The target is a CARDB domain-containing protein from Longimonas, possibly just one domain of it, and the binder is a nanobody (VHH) of 121 residues.

Target sequence: MLSLLLLGGIGVGCGSDASSRSEDIEVRNFRYVEQPNGEREFTADVHNTGSEDIPIAQIEVSLFDETGAQMGTQHIEVEDIPSNGSRSFTQALAHDGPVGQARVNSVMVP

Starting nanobody: QVQLVESGGGLVQPGGSLRLSCAASGITVSSVEVGWYRQAPGKQRELVARSDTGGRTDYADSVKGRFTISRDNDKSTVYLQMNSLKPEDTAVYYCNIIYYFGGGGWARESWGQGTQVTVSS

A model of the two together, with the target as the first chain:
């Protein structure tokens, strides 16, 4: 009937899965840029510190207005990030109104 | 909003000098990196000179020894002194400022609209 047990040791193992790849992504030099022609965009370098290529990373950016109130979020996809390598992105701002601050909130590797 | 206005461009003969100014408004910052970039017709925008928040400067090889970046923080103004000008220095020159938020991992980057420099005999 029952079986409980034995679970002994957790040993070491915790098998890691795809979720561990998000920890291999570093977003570097994240900037909110106002270009001379008035365009507003985000740029950064997305670096993969891991040993395997990452086909897609999804970056969530939180946006705040000049009073510090949250304006919303914007999601950015970056493709084909090589192991021990980087990909840069430029993504137009998708919200109206002045941005006072922006920050990377999370990174996910699906 | 940060606003950058360049001035001091114009037409000059080879061997001449110009001083560009960039007046910045709307900045009250704990740290600012400043720079000058240029873009000639048909070419990509390239770095000319940069000064980081600690005052360390960096120059494109093509302008080393001829151009000097400086700034006056009390006047919120950035300068580019350009000596020994050559025809290949002809370009629109853009002021650039990067403001780093302390404690945060992000920066705000602003560009001016540019000032034309033409070096022609």
């Amino acid at each position: 009937m029952l079986s409980l047990l034995l679970l002994g040791g957790i040993g070491v193992g915790c098998g890691s899965d795809a979720s561990s790849r998000s920890e291999d992504i570093e977003v570097r030099n994240f900037r909110y840029v106002e270009q001379p022609n008035g365009e507003r965009e985000f740029t950064a370098d997305v670096h993969n510190t891991g040993s395997e290529d990452i086909p897609i990373a999804q970056i969530e950016v939180s946006l705040f207005d000049e009073t510090g109130a949250q304006m919303g979020t914007q999601h950015i996809e970056v493709e084909d990030i090589p192991s021990n390598g980087s990909r840069s992105f430029t993504q137009a701002l998708a919200h109206d109104g002045p941005v006072g601050q922006a920050r990377v909130n999370s990174v996910m590797v699906p | 909003q940060v606003q950058l206005v360049e001035s001091g461009g114009g037409l000059v003969q080879p061997g001449g000098s110009l001083r560009l100014s960039c007046a910045a408004s709307g900045i009250t910052v704990s740290s600012v990196e400043v720079g000058w970039y240029r873009q000639a017709p048909g070419k990509q925008r390239e770095l000319v000179a940069r000064s980081d928040t600690g005052g360390r400067t960096d120059y494109a090889d093509s302008v080393k020894g001829r151009f000097t970046i400086s700034r006056d923080n009390d006047k919120s103004t950035v300068y580019l002194q350009m000596n020994s000008l050559k025809p290949e220095d002809t370009a629109v020159y853009y002021c650039n400022i990067i403001y780093y938020f302390g404690g945060g991992g992000w920066a705000r980057e602003s560009w001016g609209q540019g000032t034309q420099v033409t070096v022609s005999s």

The site comprises the target's strand residues R31 to Q35 and G100 to A102, with loop residues F30, P36, E66 and V99. The nanobody starts with CDR3 and the adjoining W111 lying along the first of these strands, joined to it by backbone hydrogen bonds. Numbering is sequential along each chain. All structures here, and the effect of every change, are computed rather than measured.

Q: What does V32->P + E109->I do to the starting nanobody?

A: Predicted affinity rises sharply, and this mutant becomes the running best. In CDR3, E109 forms a salt bridge with target R31 and touches target V33. Isoleucine keeps the backbone hydrogen bonds to target Y32 and E34 but simply rests against R31. Nearby, the nanobody's R108 gains a salt bridge with target E66. Position 32, in CDR1, has no steady target contact before or after, so any benefit from the rigid proline would be indirect. The credit cannot be divided.

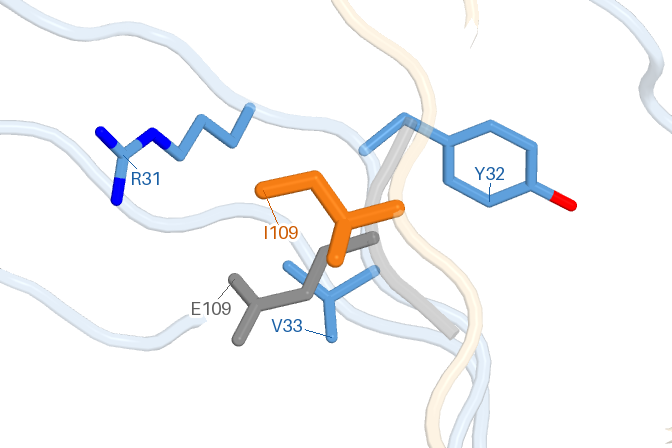
E109->I beside target R31, Y32 and V33, with the old side chain gray, the new one orange and target residues blue. These views use one predicted model apiece and draw its polar contacts as dashes; only those that persist from model to model count as bonds in the text.

Q: What happens with G102->E + I109->E?

A: The pair is predicted to be beneficial and is carried forward. Restoring E109 recovers the salt bridge with target R31 and the contact with target V33, while the nanobody's framework residues R45 and Y94 settle against target P36. E102, in CDR3, makes no lasting contact, just as the glycine made none. The running best now differs from the start only at 32 and 102, so its advantage may come from shaping the loops.

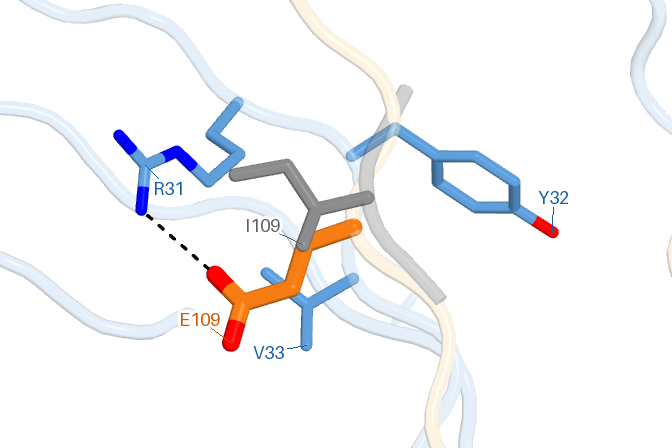
I109->E with target R31, Y32 and V33.

Q: How does I98->R + R108->D fare?

A: It is predicted to be strongly deleterious, and no reliable binding arrangement emerges. In the running best, CDR3's I98 leans on target R31, while R108 lies against target Y32, pairs with E34 and hydrogen-bonds to the V99 backbone. The changes would put positive charge near R31 and negative charge near E34, so repulsion at either place is plausible.

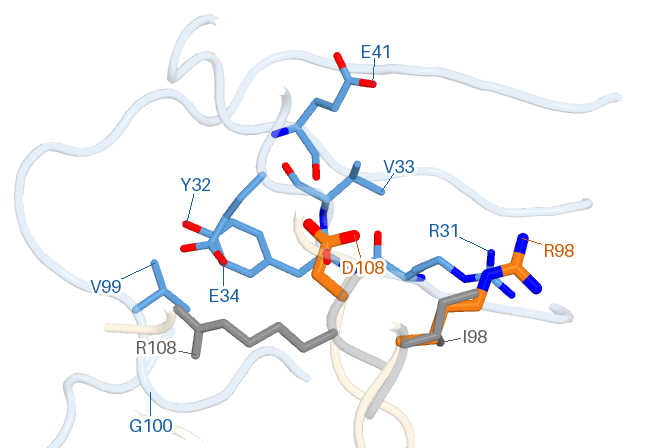
I98->R + R108->D laid onto the earlier design's pose, with target R31, Y32, E34 and V99.

Q: What is the effect of G105->A + A107->Y?

A: Predicted affinity falls steeply, and the nanobody cannot be placed with confidence. Its G105 only grazes target F30, but A107 makes backbone hydrogen bonds with target F30 and Y32. A tyrosine ring may be too bulky where the chains run so close, though a contribution from alanine at 105 cannot be excluded.

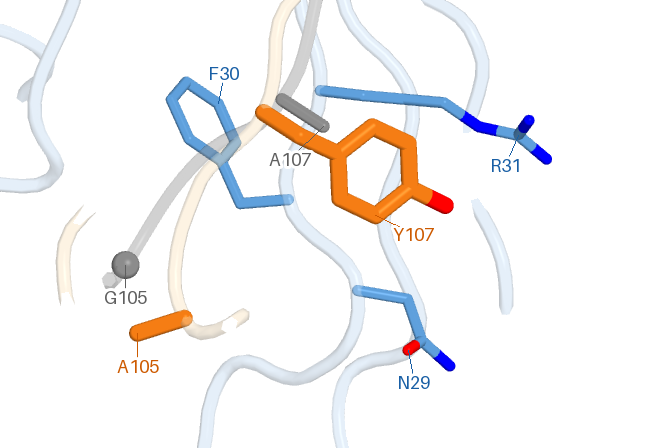
G105->A + A107->Y near target N29, F30 and R31.

Q: What about A107->P + R108->Y?

A: This mutant is predicted to destabilize the complex severely, leaving its geometry uncertain. Proline has no backbone NH to donate, which would disrupt the pairing that A107 makes with the target strand. Tyrosine at 108 also cannot reproduce arginine's salt bridge with target E34.

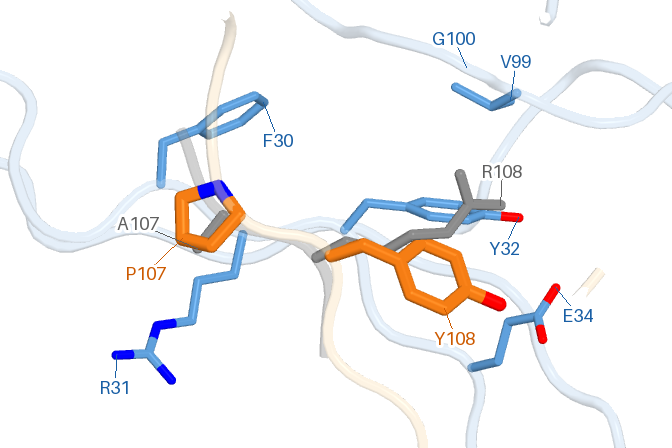
A107->P + R108->Y with target F30, R31, Y32 and E34.

Q: How does the complex respond to E109->D + S110->F?

A: Predicted affinity drops a long way, and no dependable pose is found. Aspartate keeps the charge of E109 but has less reach toward target R31 and V33. Phenylalanine removes the hydroxyl with which CDR3's S110 hydrogen-bonds to target E34. Since isoleucine is tolerated at 109 in an earlier design, a weakened salt bridge alone seems an incomplete explanation.

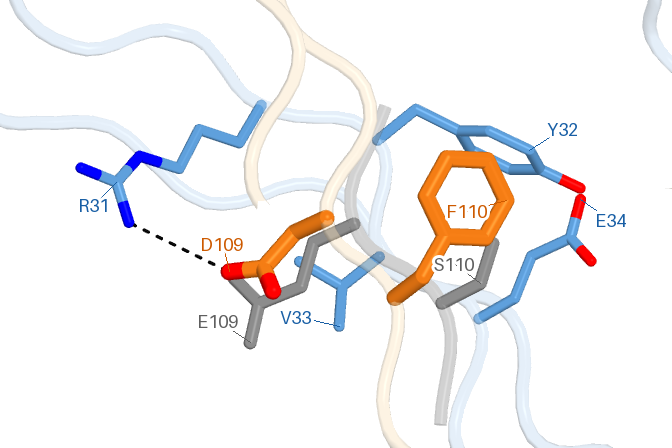
E109->D + S110->F beside target R31, V33 and E34.

Q: What does Y100->Q + W106->T do?

A: It is predicted to be highly deleterious. CDR3's W106 spreads across target F30, Y32, G100, Q101 and A102. The much smaller threonine touches target F30 and R31 and hydrogen-bonds to the A102 backbone, while the nanobody's F101 takes up part of the vacated surface. Position 100 of the nanobody merely loses a faint contact with target R31, so the missing tryptophan ring is the likelier cause.

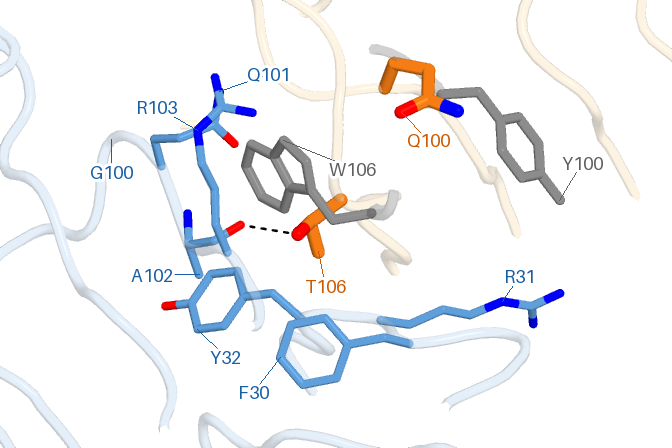
Y100->Q + W106->T with target F30, R31, Y32 and G100 to A102.

Q: What comes of I98->S + A107->P?

A: A large destabilization is predicted, with no convincing placement on the target. Serine offers little of the hydrocarbon surface that I98 presents to target R31, and proline again removes a backbone donor at 107. Either could contribute.

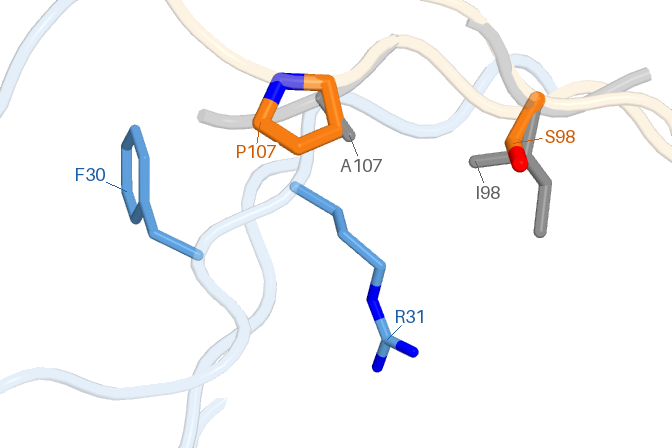
I98->S + A107->P near target F30 and R31.

Q: And I98->R + A107->L?

A: Predicted affinity is much lower, and the binding mode is unresolved. Unlike proline, leucine could keep the backbone bonds of A107, but its bulk may crowd the target strand at F30. Arginine at 98 again brings a like charge toward target R31, so the two explanations cannot be separated.

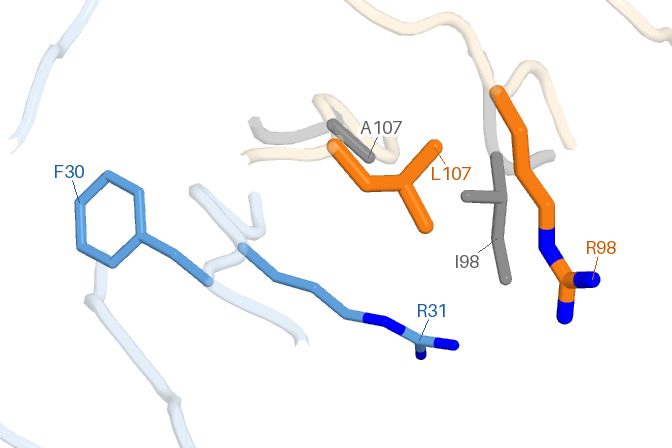
I98->R + A107->L with target F30 and R31.

Q: What is the result of R108->H + S110->E?

A: The combination is predicted to be strongly deleterious and yields no trustworthy pose. In the running best, both R108 and S110 engage target E34. Swapping them for a mostly uncharged histidine and a negative glutamate would turn an attractive setting for E34 into a repulsive one.

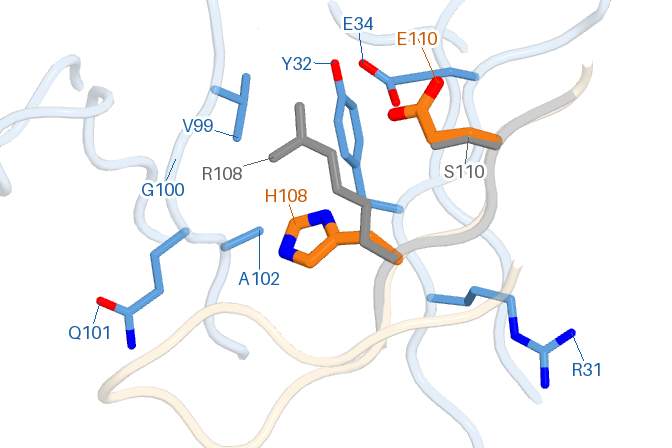
R108->H + S110->E laid onto the earlier design's pose, with target Y32, E34 and V99.

Q: How does G105->F + R108->N compare with the running best?

A: It is predicted to be neutral and is not adopted. N108 gives up arginine's contacts with target Y32, E34 and V99, and hydrogen-bonds to the target G100 backbone instead. F105, like glycine, only brushes target F30. The nanobody's E102 gains a salt bridge with target R103, which may compensate. The salt bridge from 108 thus appears dispensable in this setting.

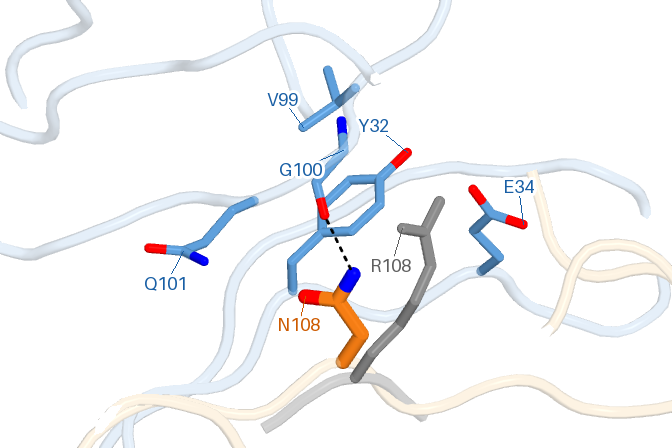
R108->N with target Y32, E34, V99 and G100.

Q: What follows from P32->V + G105->T?

A: Predicted affinity falls. The nanobody's position 32 still has no steady target contact, T105 stays at the fringe of target F30, and E102 even gains a hydrogen bond to target Q101. The contacts do not explain the decline. It fits an indirect benefit from P32, but the threonine could also be responsible.

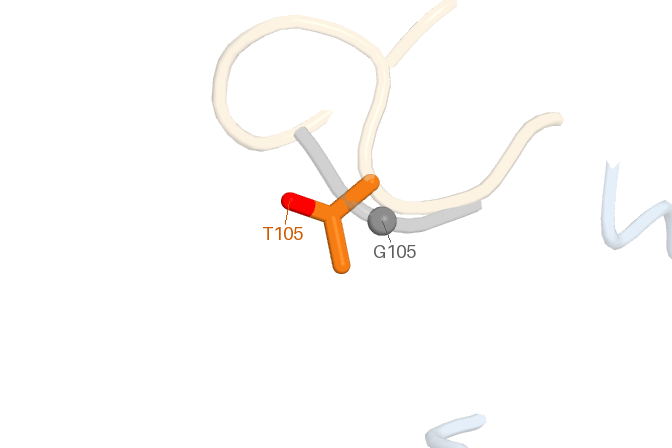
G105->T, with no target residue close enough to be drawn.

Q: What does R108->H + S110->Y do?

A: Predicted affinity is about unchanged, so the running best stays. H108 sits against target Y32 and Q101 and hydrogen-bonds to the A102 backbone, while Y110 trades serine's hydrogen bond for packing against target E34. The earlier mutant with H108 differs only in having E110, which singles out that glutamate as the liability, probably through repulsion by E34.

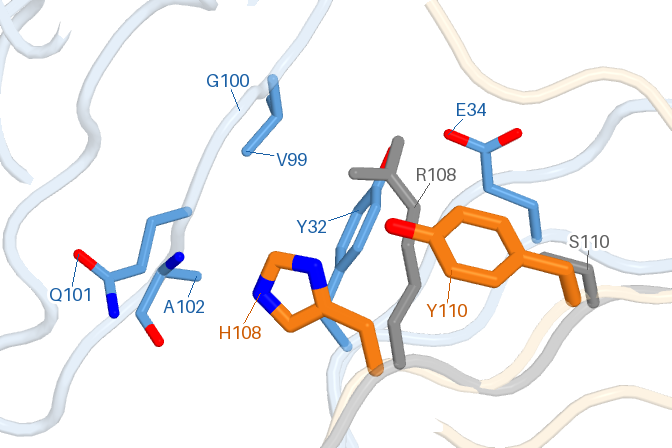
R108->H + S110->Y beside target Y32, E34, Q101 and A102.

Q: What happens with G105->N + S110->N?

A: This pair is predicted to stabilize the complex and becomes the running best. N110 keeps the hydrogen bond to target E34, and its amide is a natural donor for a carboxylate. N105 remains marginal to target F30, and the nanobody's W106 loses contact with target Y32. Better bond geometry at 110 or a less floppy loop could account for the gain, but the contacts do not show which.

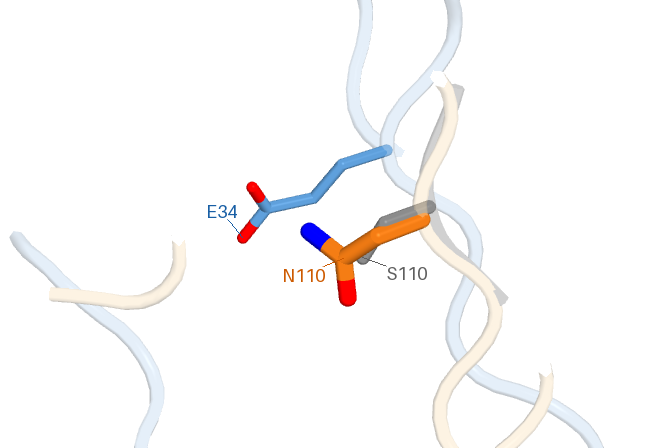
S110->N beside target E34.

Q: How does G104->N + N110->S fare?

A: It is predicted to be deleterious. The hydrogen bond from N110 to target E34 fades to a glancing contact with serine, while CDR3 position 104 stays clear of the target. This supports asparagine at 110, although serine makes that bond in earlier designs and losing G104 may itself alter the loop.

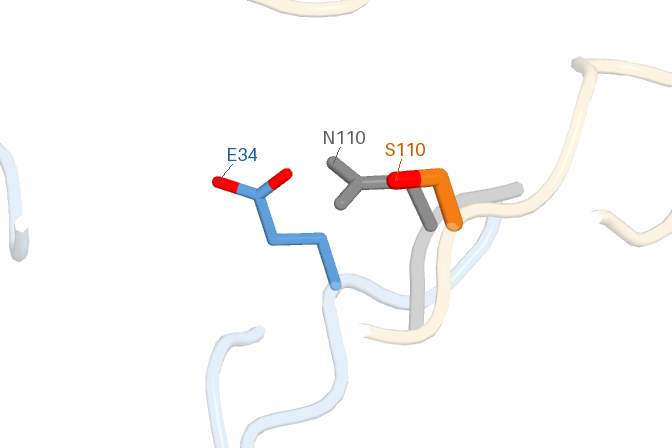
N110->S beside target E34.

Q: What is the effect of A107->P + N110->H?

A: Predicted affinity falls sharply. P107 keeps the backbone bond to target Y32 but loses the one to F30, as expected for a residue without an NH. H110 touches target E34 without hydrogen-bonding to it. The nanobody's R45 and Y94 also leave target P36, suggesting that the disturbance spreads along the interface.

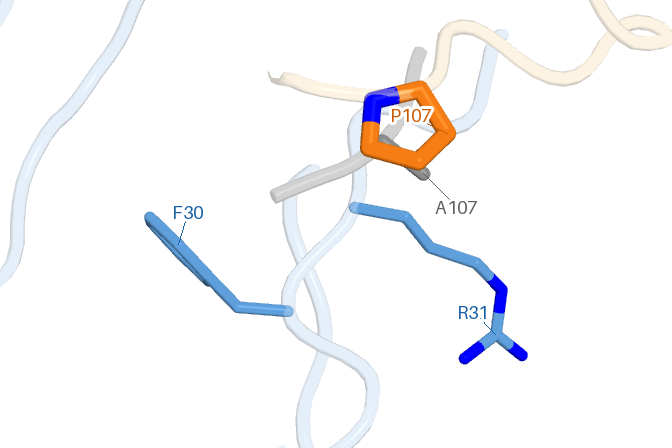
A107->P with target F30 and R31.

Q: What about R108->L + N110->E?

A: The mutant is predicted to destabilize the complex greatly. L108 still lies against target Y32 but loses the salt bridge with E34 and the bond to the V99 backbone. E110 replaces a hydrogen bond to target E34 with a negative charge close to it, matching the repulsion inferred earlier.

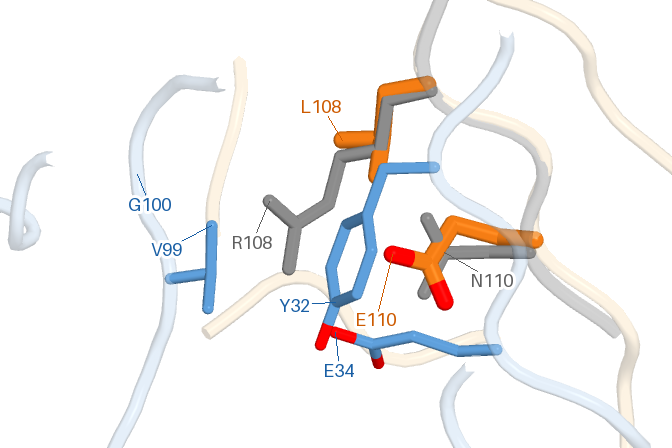
R108->L + N110->E with target Y32, E34 and V99.

Q: What does Y100->I + A107->G do?

A: A large loss of affinity is predicted, and the pose becomes uncertain. The nanobody's Y100 only skims target R31, though it might support the loop. Glycine at 107 could still make the backbone bonds to target F30 and Y32, but its flexibility may make that pairing less favorable.

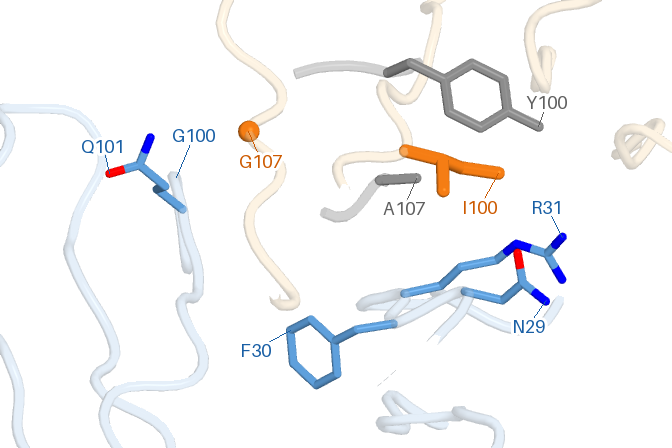
Y100->I + A107->G near target F30, R31, G100 and Q101.

The best design overall carries V32->P + G102->E + G105->N + S110->N. Its predicted affinity is far above that of the start, and its interface is modelled with confidence.

Final nanobody: QVQLVESGGGLVQPGGSLRLSCAASGITVSSPEVGWYRQAPGKQRELVARSDTGGRTDYADSVKGRFTISRDNDKSTVYLQMNSLKPEDTAVYYCNIIYYFEGGNWARENWGQGTQVTVSS

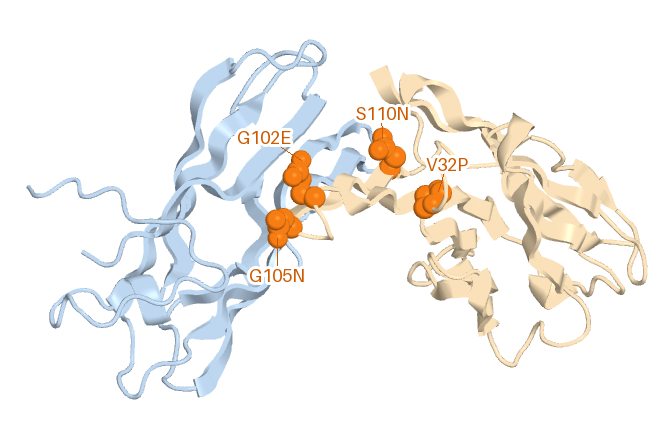
The whole final complex, with the target pale blue, the nanobody pale orange and side chains that differ from the start as orange spheres.

The predictions favor a binder that pairs its backbone with the target from F30 to E34, here through A107, E109 and W111. They favor alanine at 107, since every mutant replacing it fares far worse, though always alongside another change. A large aromatic at 106 suits target F30, Q101 and A102. Hydrophobic I98 and negative E109 complement target R31, although isoleucine can also serve at 109. Framework R45, Y94 and W111 surround target P36.

Around target E34, the predictions favor an uncharged hydrogen-bond donor at 110, with asparagine in the best design. Arginine at 108 supplies the opposite charge, but asparagine and histidine are each tolerated with a suitable partner change. P32, E102 and N105 are worth keeping despite little direct contact. The predictions argue most clearly against glutamate at 110, and also against aspartate at 108, arginine at 98, a small side chain at 106, and proline, glycine or bulk at 107.